# Reshaping a nanobody interface with a PadR family regulator

The starting design is a nanobody modelled against a PadR family transcriptional regulator from Eubacteriales. Every structure and binding outcome here is a prediction, with no experimental measurement behind it.

Target sequence: MDNNKSNFRRGSVELMVLYLLSLRDYYGYELTQILKEQTNGVMDIPVGSLYPALYKLIDAGLISDYKMPAGKRLMRVYYHLEASGKKRLELLLKDYRETHEAINNILNYTGDEEIHE

Starting nanobody: QVQLVESGGGSVQAGGSLRLSCAASGNIDSLNFMGWFRQAPGKEREGVAALLLIVSRPYYADSVKGRFTVSLDNAKNTVYLQMNSLKPEDTALYYCAAAPSGPDFDELDPESYAYWGQGTQVTVSA

Co-folded model of the target and the binder:
């Protein structure tokens, strides 16, 4: 029941993060950069906003985290898609594709074509 | 904990076609990629094709692009490699492999894959 474009973008973050993690494990800064760069700035989410979203996905068991060395004294927290997260991603992809098609059908309605079906 | 079983190898004349199958069983819910690799005598194992399972996105080595097609039957957890326009240089032992995601994953790099089948021979005569 979201009613503005900020809710539309927020609702898409779960899909995008789970999809990116289906490609490989990433650390948080990589996720912010990929989201910003690959969406041409539409999904410009600071790490301070992204980490709470990641924690919710962890709490739901959809993803997990772990630490890896990234140099002598630096540790990075990587995120990994779990089996339950993969199942959630499948549902989100299906729902997105169906909703996208439905929205476009309405946006393409001209007022003449449908009455003859 | 994942078992991969290849089938469909054989001998064919140049220009012919073969279809390889790889059935996955066991703890397959953790898998993100399945791929095909090959090793000719005296050569290193090389990536041929791979599939990101969630969206069936294919990846191909340049040497097979346009001739080979990788696909998935979700109901059977089986990945296929359709090999058309086969050439003698395609002769090799073909392996199915599977992997979860991980850091620095490369879809066509054998070092990125955790589970391997026993291999099936493909021989293409001139």
């Amino acid at each position: 029941m979201d009613n503005n474009k900020s809710n539309f973008r927020r609702g898409s973050v779960e899909l995008m993060v789970l999809y990116l993690l289906s490609l490989r494990d990433y650390y948080g800064y990589e996720l912010t950069q990929i989201l910003k760069e690959q969406t041409n700035g539409v999904m410009d989410i600071p790490v301070g906003s992204l980490y709470p979203a990641l924690y919710k996905l962890i709490d739901a068991g959809l993803i997990s985290d772990y630490k890896m060395p990234a140099g002598k004294r630096l540790m990075r927290v990587y995120y990994h898609l779990e089996a339950s997260g993969k199942k959630r991603l499948e549902l989100l992809l299906k729902d997105y594709r169906e909703t996208h098609e439905a929205i476009n059908n309405i946006l393409n309605y001209t007022g003449d074509e449908e009455i003859h079906e | 904990q994942v078992q991969l079983v290849e089938s469909g190898g054989g001998s064919v004349q140049a220009g012919g076609s073969l279809r390889l199958s790889c059935a996955a069983s066991g703890n397959i819910d953790s898998l993100n990629f399945m791929g095909w690799f090959r090793q000719a005598p005296g050569k290193e194992r090389e990536g041929v094709a791979a599939l990101l399972l969630i969206v069936s996105r294919p990846y191909y080595a340049d040497s097979v692009k346009g001739r080979f097609t990788v696909s998935l039957d979700n109901a059977k957890n089986t990945v296929y490699l359709q090999m058309n326009s086969l050439k003698p240089e395609d002769t090799a032992l073909y392996y199915c492999a599977a992997a979860p995601s991980g850091p620095d994953f490369d879809e066509l790099d054998p070092e990125s894959y955790a589970y391997w089948g026993q291999g099936t021979q493909v021989t293409v005569s001139a």

Numbering runs sequentially along each chain and follows no antibody scheme.

In CDR1, the backbone of L31 hydrogen-bonds to target K86, N32 bonds to the backbone of target S22, and F33 rests on target L23. In CDR2, L52, I54 and V55 cover a helical surface made of target Y19, L23, L89, E90 and L93, while R57 hydrogen-bonds to target Y19. CDR3, from S101 to P103, follows the target's R24–D25 loop and reaches its strand residue M68.

Each variant is built on and compared with the template, meaning the best design so far. All changes are in the nanobody.

## CDR1 and CDR2 on the target helices

The first variant combines I28Y in CDR1 with L52F in CDR2, and is strongly disfavored by the calculation. In the template, I28 only grazes target K86, while L52 nestles against target Y19 and L23. The variant cannot be placed reliably. A larger aromatic ring may crowd the space that leucine fills, but either change could be responsible.

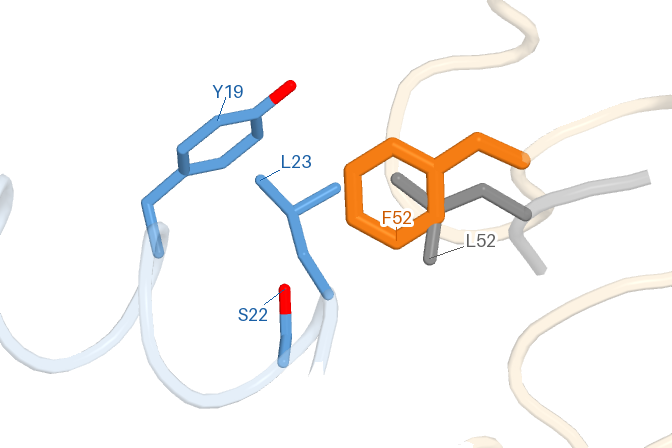
L52F beside target Y19, S22 and L23, with the old side chain gray, the new one orange and target residues blue. Only one of the repeated predictions is pictured each time, with dashes for its possible hydrogen bonds; a bond that most other predictions lack is treated as absent in the text.

N32D, in CDR1, is predicted to destabilize the complex severely. Asparagine lies against target S22 and hydrogen-bonds to its backbone, whereas aspartate yields no dependable model of the complex. The two are similar in shape, so the likely cause is chemical: aspartate cannot donate a side-chain hydrogen bond, and its charge is costly to bury.

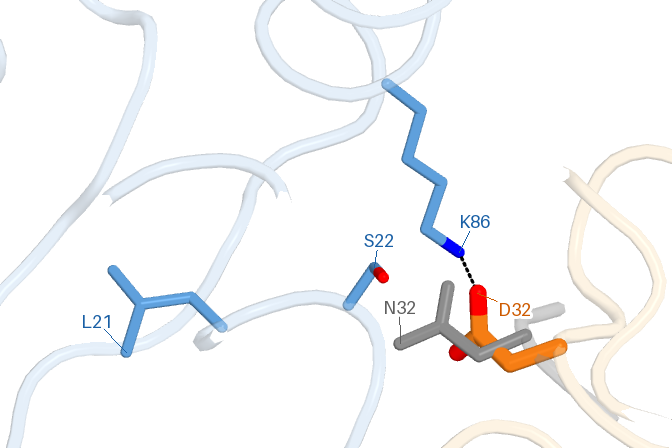
N32D with target L21, S22 and K86.

## CDR3 along the target loop and strands

With S101L, the modelled interface deteriorates sharply. Serine sits against target R24 and hydrogen-bonds to target D25, and no convincing arrangement emerges with leucine. A bulky side chain without a hydroxyl probably fits poorly in this polar spot.

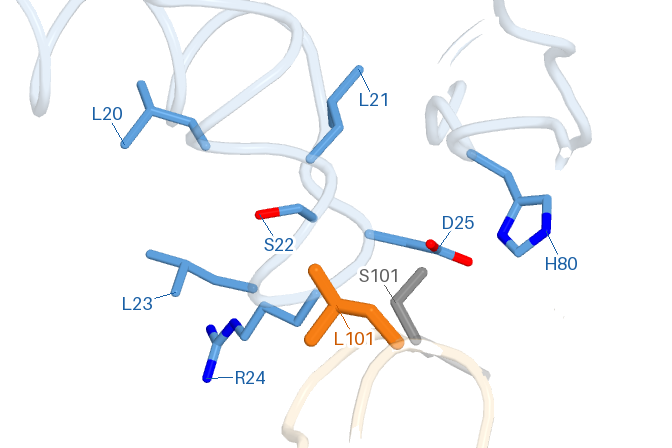
S101L laid onto the earlier design's pose, with target L20 through D25 and H80.

Pairing S101R with F105L gives a variant predicted to bind far more weakly. The template's F105 only brushes target L23 and R24, and the variant's position is too uncertain to read contacts from. Arginine might seem a natural partner for target D25, but it is long and would also lie near the positive target R24. Limited room at 101 would fit the leucine result, though F105L may contribute.

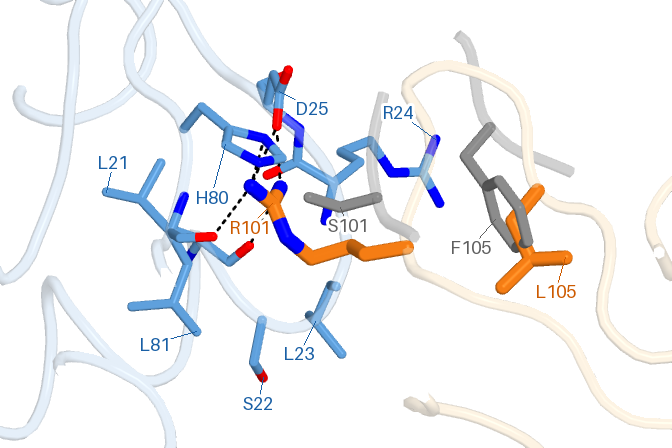
S101R and F105L with target L21 through D25, H80 and L81.

P103R is favored by the calculation and becomes the template. Proline lies against target D25 and M68, while arginine lies against target M68 and Y78. Its long side chain plausibly covers more of the strand surface, where methionine and tyrosine offer it nonpolar support. In this new template, S101 hydrogen-bonds to the backbone of target L21, the F105 backbone bonds to target R24, and E107 forms a salt bridge with that same arginine.

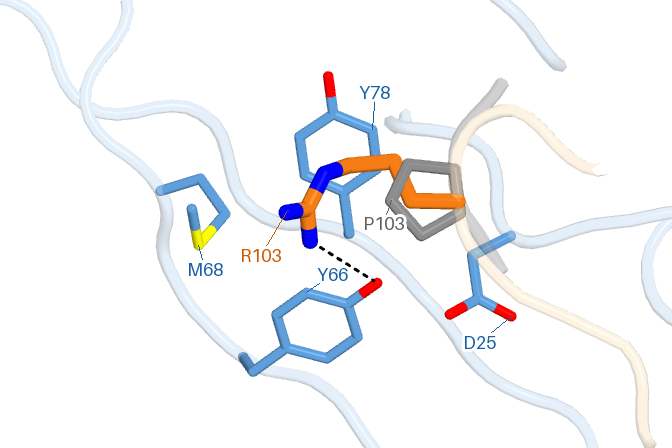
P103R with target D25, Y66, M68 and Y78.

F105L, now made alone, is predicted to bind more weakly. The backbone hydrogen bond to target R24 disappears, and leucine merely skims target L23 and R24. Since that bond belongs to the main chain, the phenylalanine ring may act indirectly by supporting the shape of CDR3.

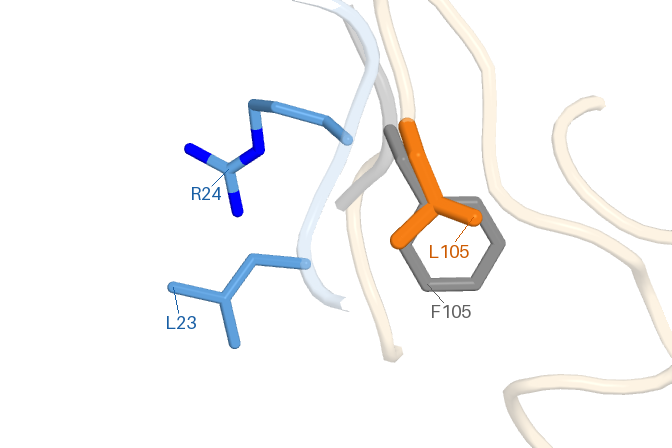
F105L with target L23 and R24.

The calculation heavily disfavors A99R. Alanine has no consistent contact with the target, and arginine adds only a glancing one with target L23. Nearby, S101 gains a hydrogen bond to target H80 but loses its hold on target L21 and R24, and the backbone bond to target R24 passes from F105 to R103. The large side chain appears to displace CDR3 while contributing little itself.

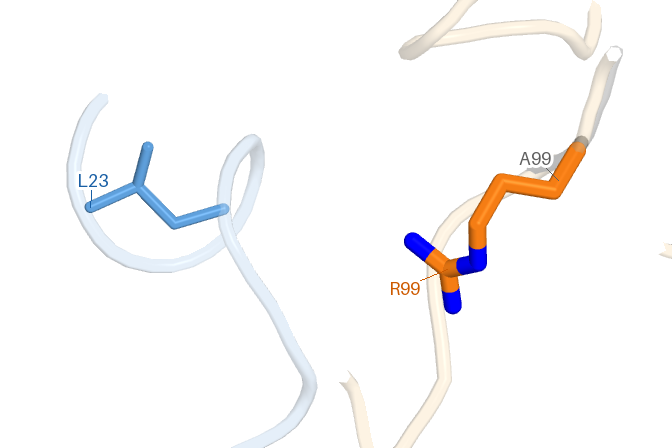
A99R with target L23.

## The helical patch and the CDR3 loop

I54Y in CDR2, together with S101T in CDR3, is predicted to destabilize the complex greatly. In the template, I54 fits against target L89, E90 and L93, and S101 is tucked beside target L21 and R24. The variant has no trustworthy placement. Tyrosine may be too large for the helical patch, and even threonine's extra methyl could crowd position 101, but their effects cannot be separated.

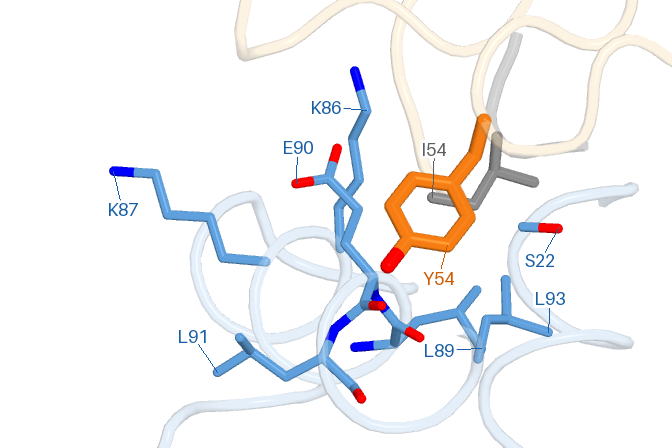
I54Y laid onto the earlier design's pose, with target S22, K86, K87, L89, E90, L91 and L93.

The modelled interface deteriorates markedly with F105P. Proline presses against target R24, but the backbone bond at 105 is gone, as are the bond from S101 to target L21 and the E107 salt bridge. In their place, S101 bonds to target H80, while the R103 backbone and the D104 side chain engage target R24. Proline lacks a backbone NH and restricts the chain, which likely forces a less suitable loop shape.

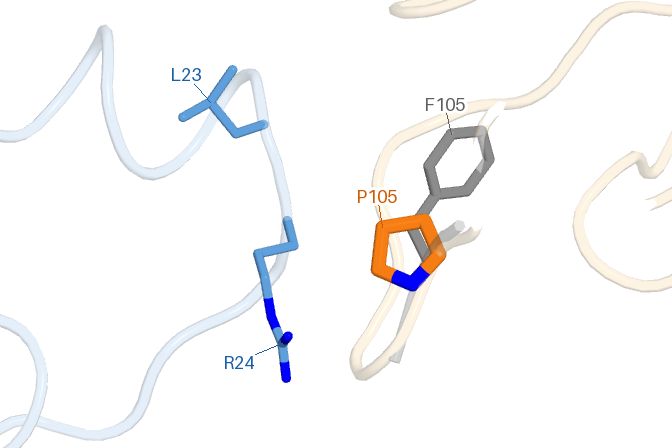
F105P with target L23 and R24.

P100S, also in CDR3, is predicted to stabilize the complex and is carried forward. Proline makes no lasting contact, and serine only just reaches target H80. So faint a contact hardly explains the gain; a less constrained backbone may help the neighboring S101 settle.

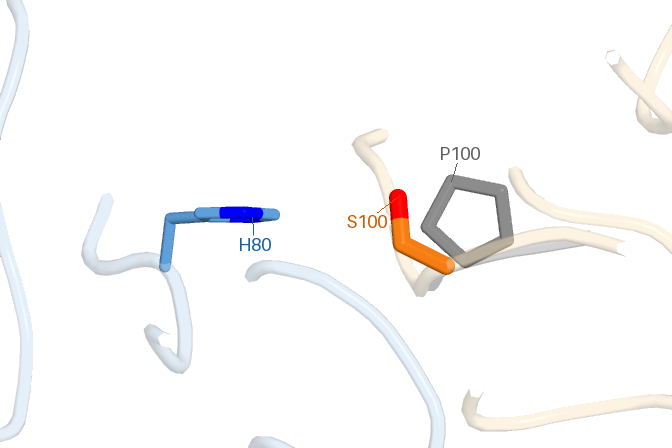
P100S with target H80.

Back in CDR2, V55G is disfavored by the calculation. Valine leans on target Y19, and glycine has no side chain to do so. The adjacent I54 also loses the contact it has with that tyrosine in the current template, suggesting that valine both covers the ring and steadies its neighbor.

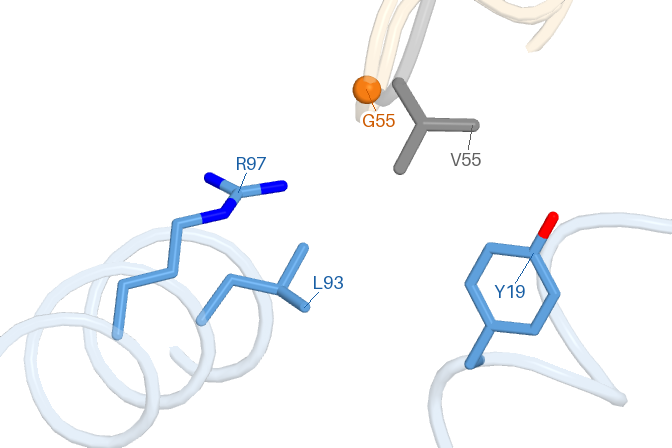
V55G with target Y19, L93 and R97.

## Around target Y19, L23 and R24

The F105I variant is predicted to bind more weakly. Isoleucine keeps the backbone hydrogen bond to target R24, yet S101 loses its bond to the backbone of target L21. Preserving the bond at 105 is therefore not enough. Taken with leucine and proline, this suggests that phenylalanine helps organize the wider loop.

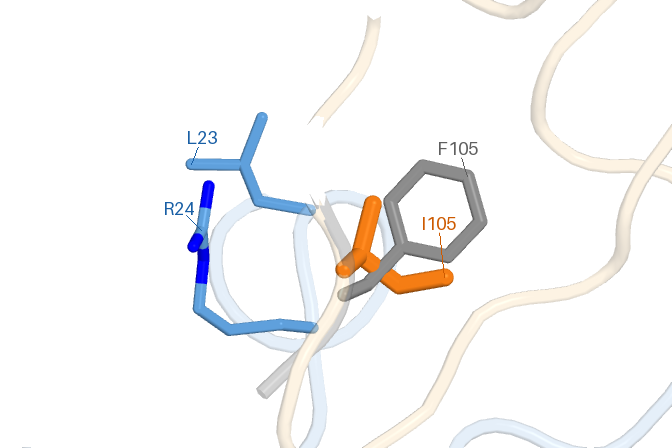
F105I with target L23 and R24.

When R103V and E107K are made together in CDR3, the modelled interface deteriorates. Valine keeps the contacts with target M68 and Y78 and adds target Y66, but lacks the backbone bond that R103 makes to target D25 in this template. S101 picks up target H80. Lysine at 107 stays away from the target, ending the salt bridge with target R24. Charge reversal is a plausible cause, although the variant does not isolate it.

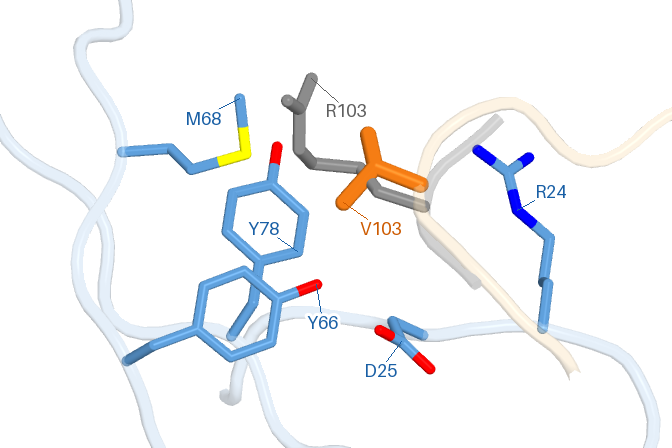
R103V with target R24, D25, Y66, M68 and Y78.

V55W is predicted to weaken binding drastically. Where valine rests on target Y19, tryptophan leaves the complex without a well-defined arrangement. Alongside the glycine result, this points to a size window: enough side chain to meet the tyrosine, but little enough to fit against the helix.

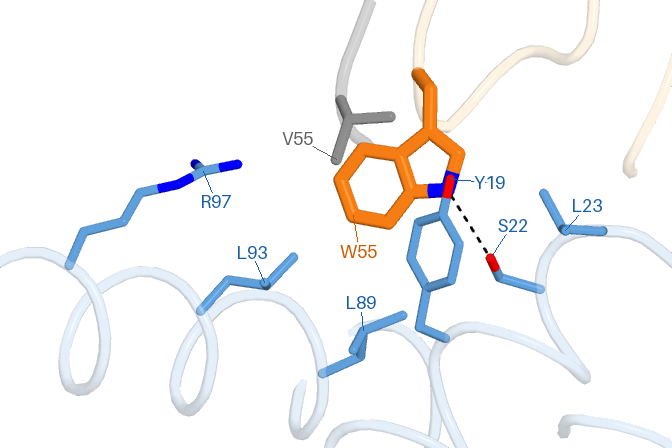
V55W with target Y19, S22, L23, L89, L93 and R97.

F33W in CDR1, combined with D104G in CDR3, is favored by the calculation, and both changes are kept. Tryptophan retains phenylalanine's contact with target L23 and adds a hydrogen bond to its backbone, presumably through the indole NH. Neither residue at 104 contacts the target consistently, but F105 now lies against target R24. The new bond and a more flexible CDR3 could each contribute.

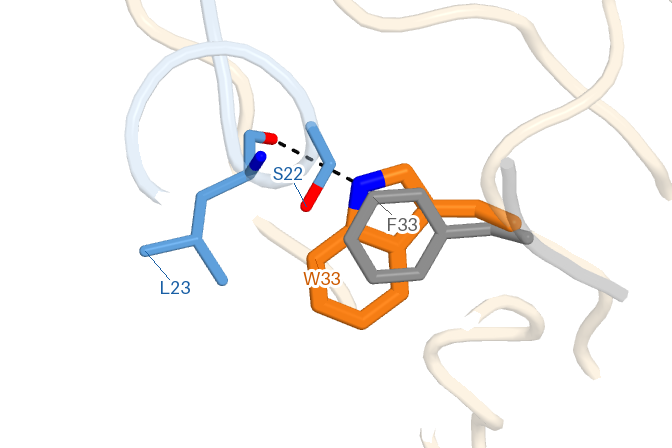
F33W with target S22 and L23.

## What the target asks of a binder

The best design carries F33W, P100S, P103R and D104G. It is predicted to bind much more tightly than the starting nanobody, and its interface is modelled with confidence.

Final nanobody: QVQLVESGGGSVQAGGSLRLSCAASGNIDSLNWMGWFRQAPGKEREGVAALLLIVSRPYYADSVKGRFTVSLDNAKNTVYLQMNSLKPEDTALYYCAAASSGRGFDELDPESYAYWGQGTQVTVSA

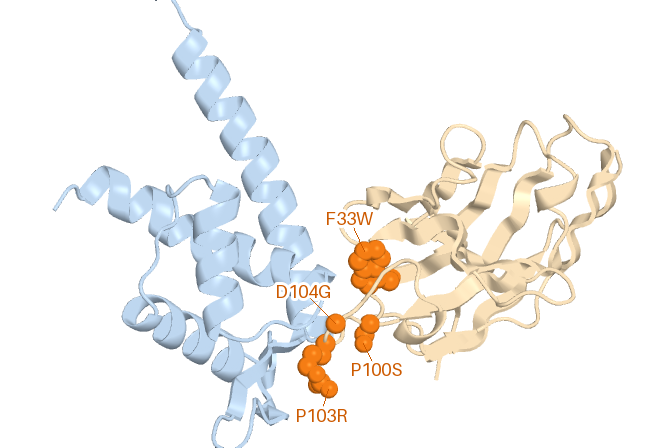
The whole final complex, with the target pale blue, the nanobody pale orange and side chains that differ from the start as orange spheres.

On the helices, the predictions favor compact aliphatic side chains at nanobody positions 52, 54 and 55, covering target Y19, L23, L89, E90 and L93. The untested L31 and R57 retain their hydrogen bonds to target K86 and Y19. Position 32 prefers neutral asparagine to aspartate beside target S22, and position 33 accommodates tryptophan against target L23.

Along the loop, they favor a small serine at 101, which ends up hydrogen-bonded to target L21, D25 and H80, next to the backbone pairing of G102 with target D25. Arginine at 103 suits target M68 and Y78, while phenylalanine at 105 and glutamate at 107 hold target R24. Alanine at 99 and serine at 100 support this arrangement with little direct contact.

The calculations argue against added bulk at nanobody positions 55, 99 and 101, glycine at 55, a negative charge at 32, and leucine, isoleucine or proline at 105. Aromatics at 28, 52 and 54 and lysine at 107 also deserve caution, though each appears only alongside another change.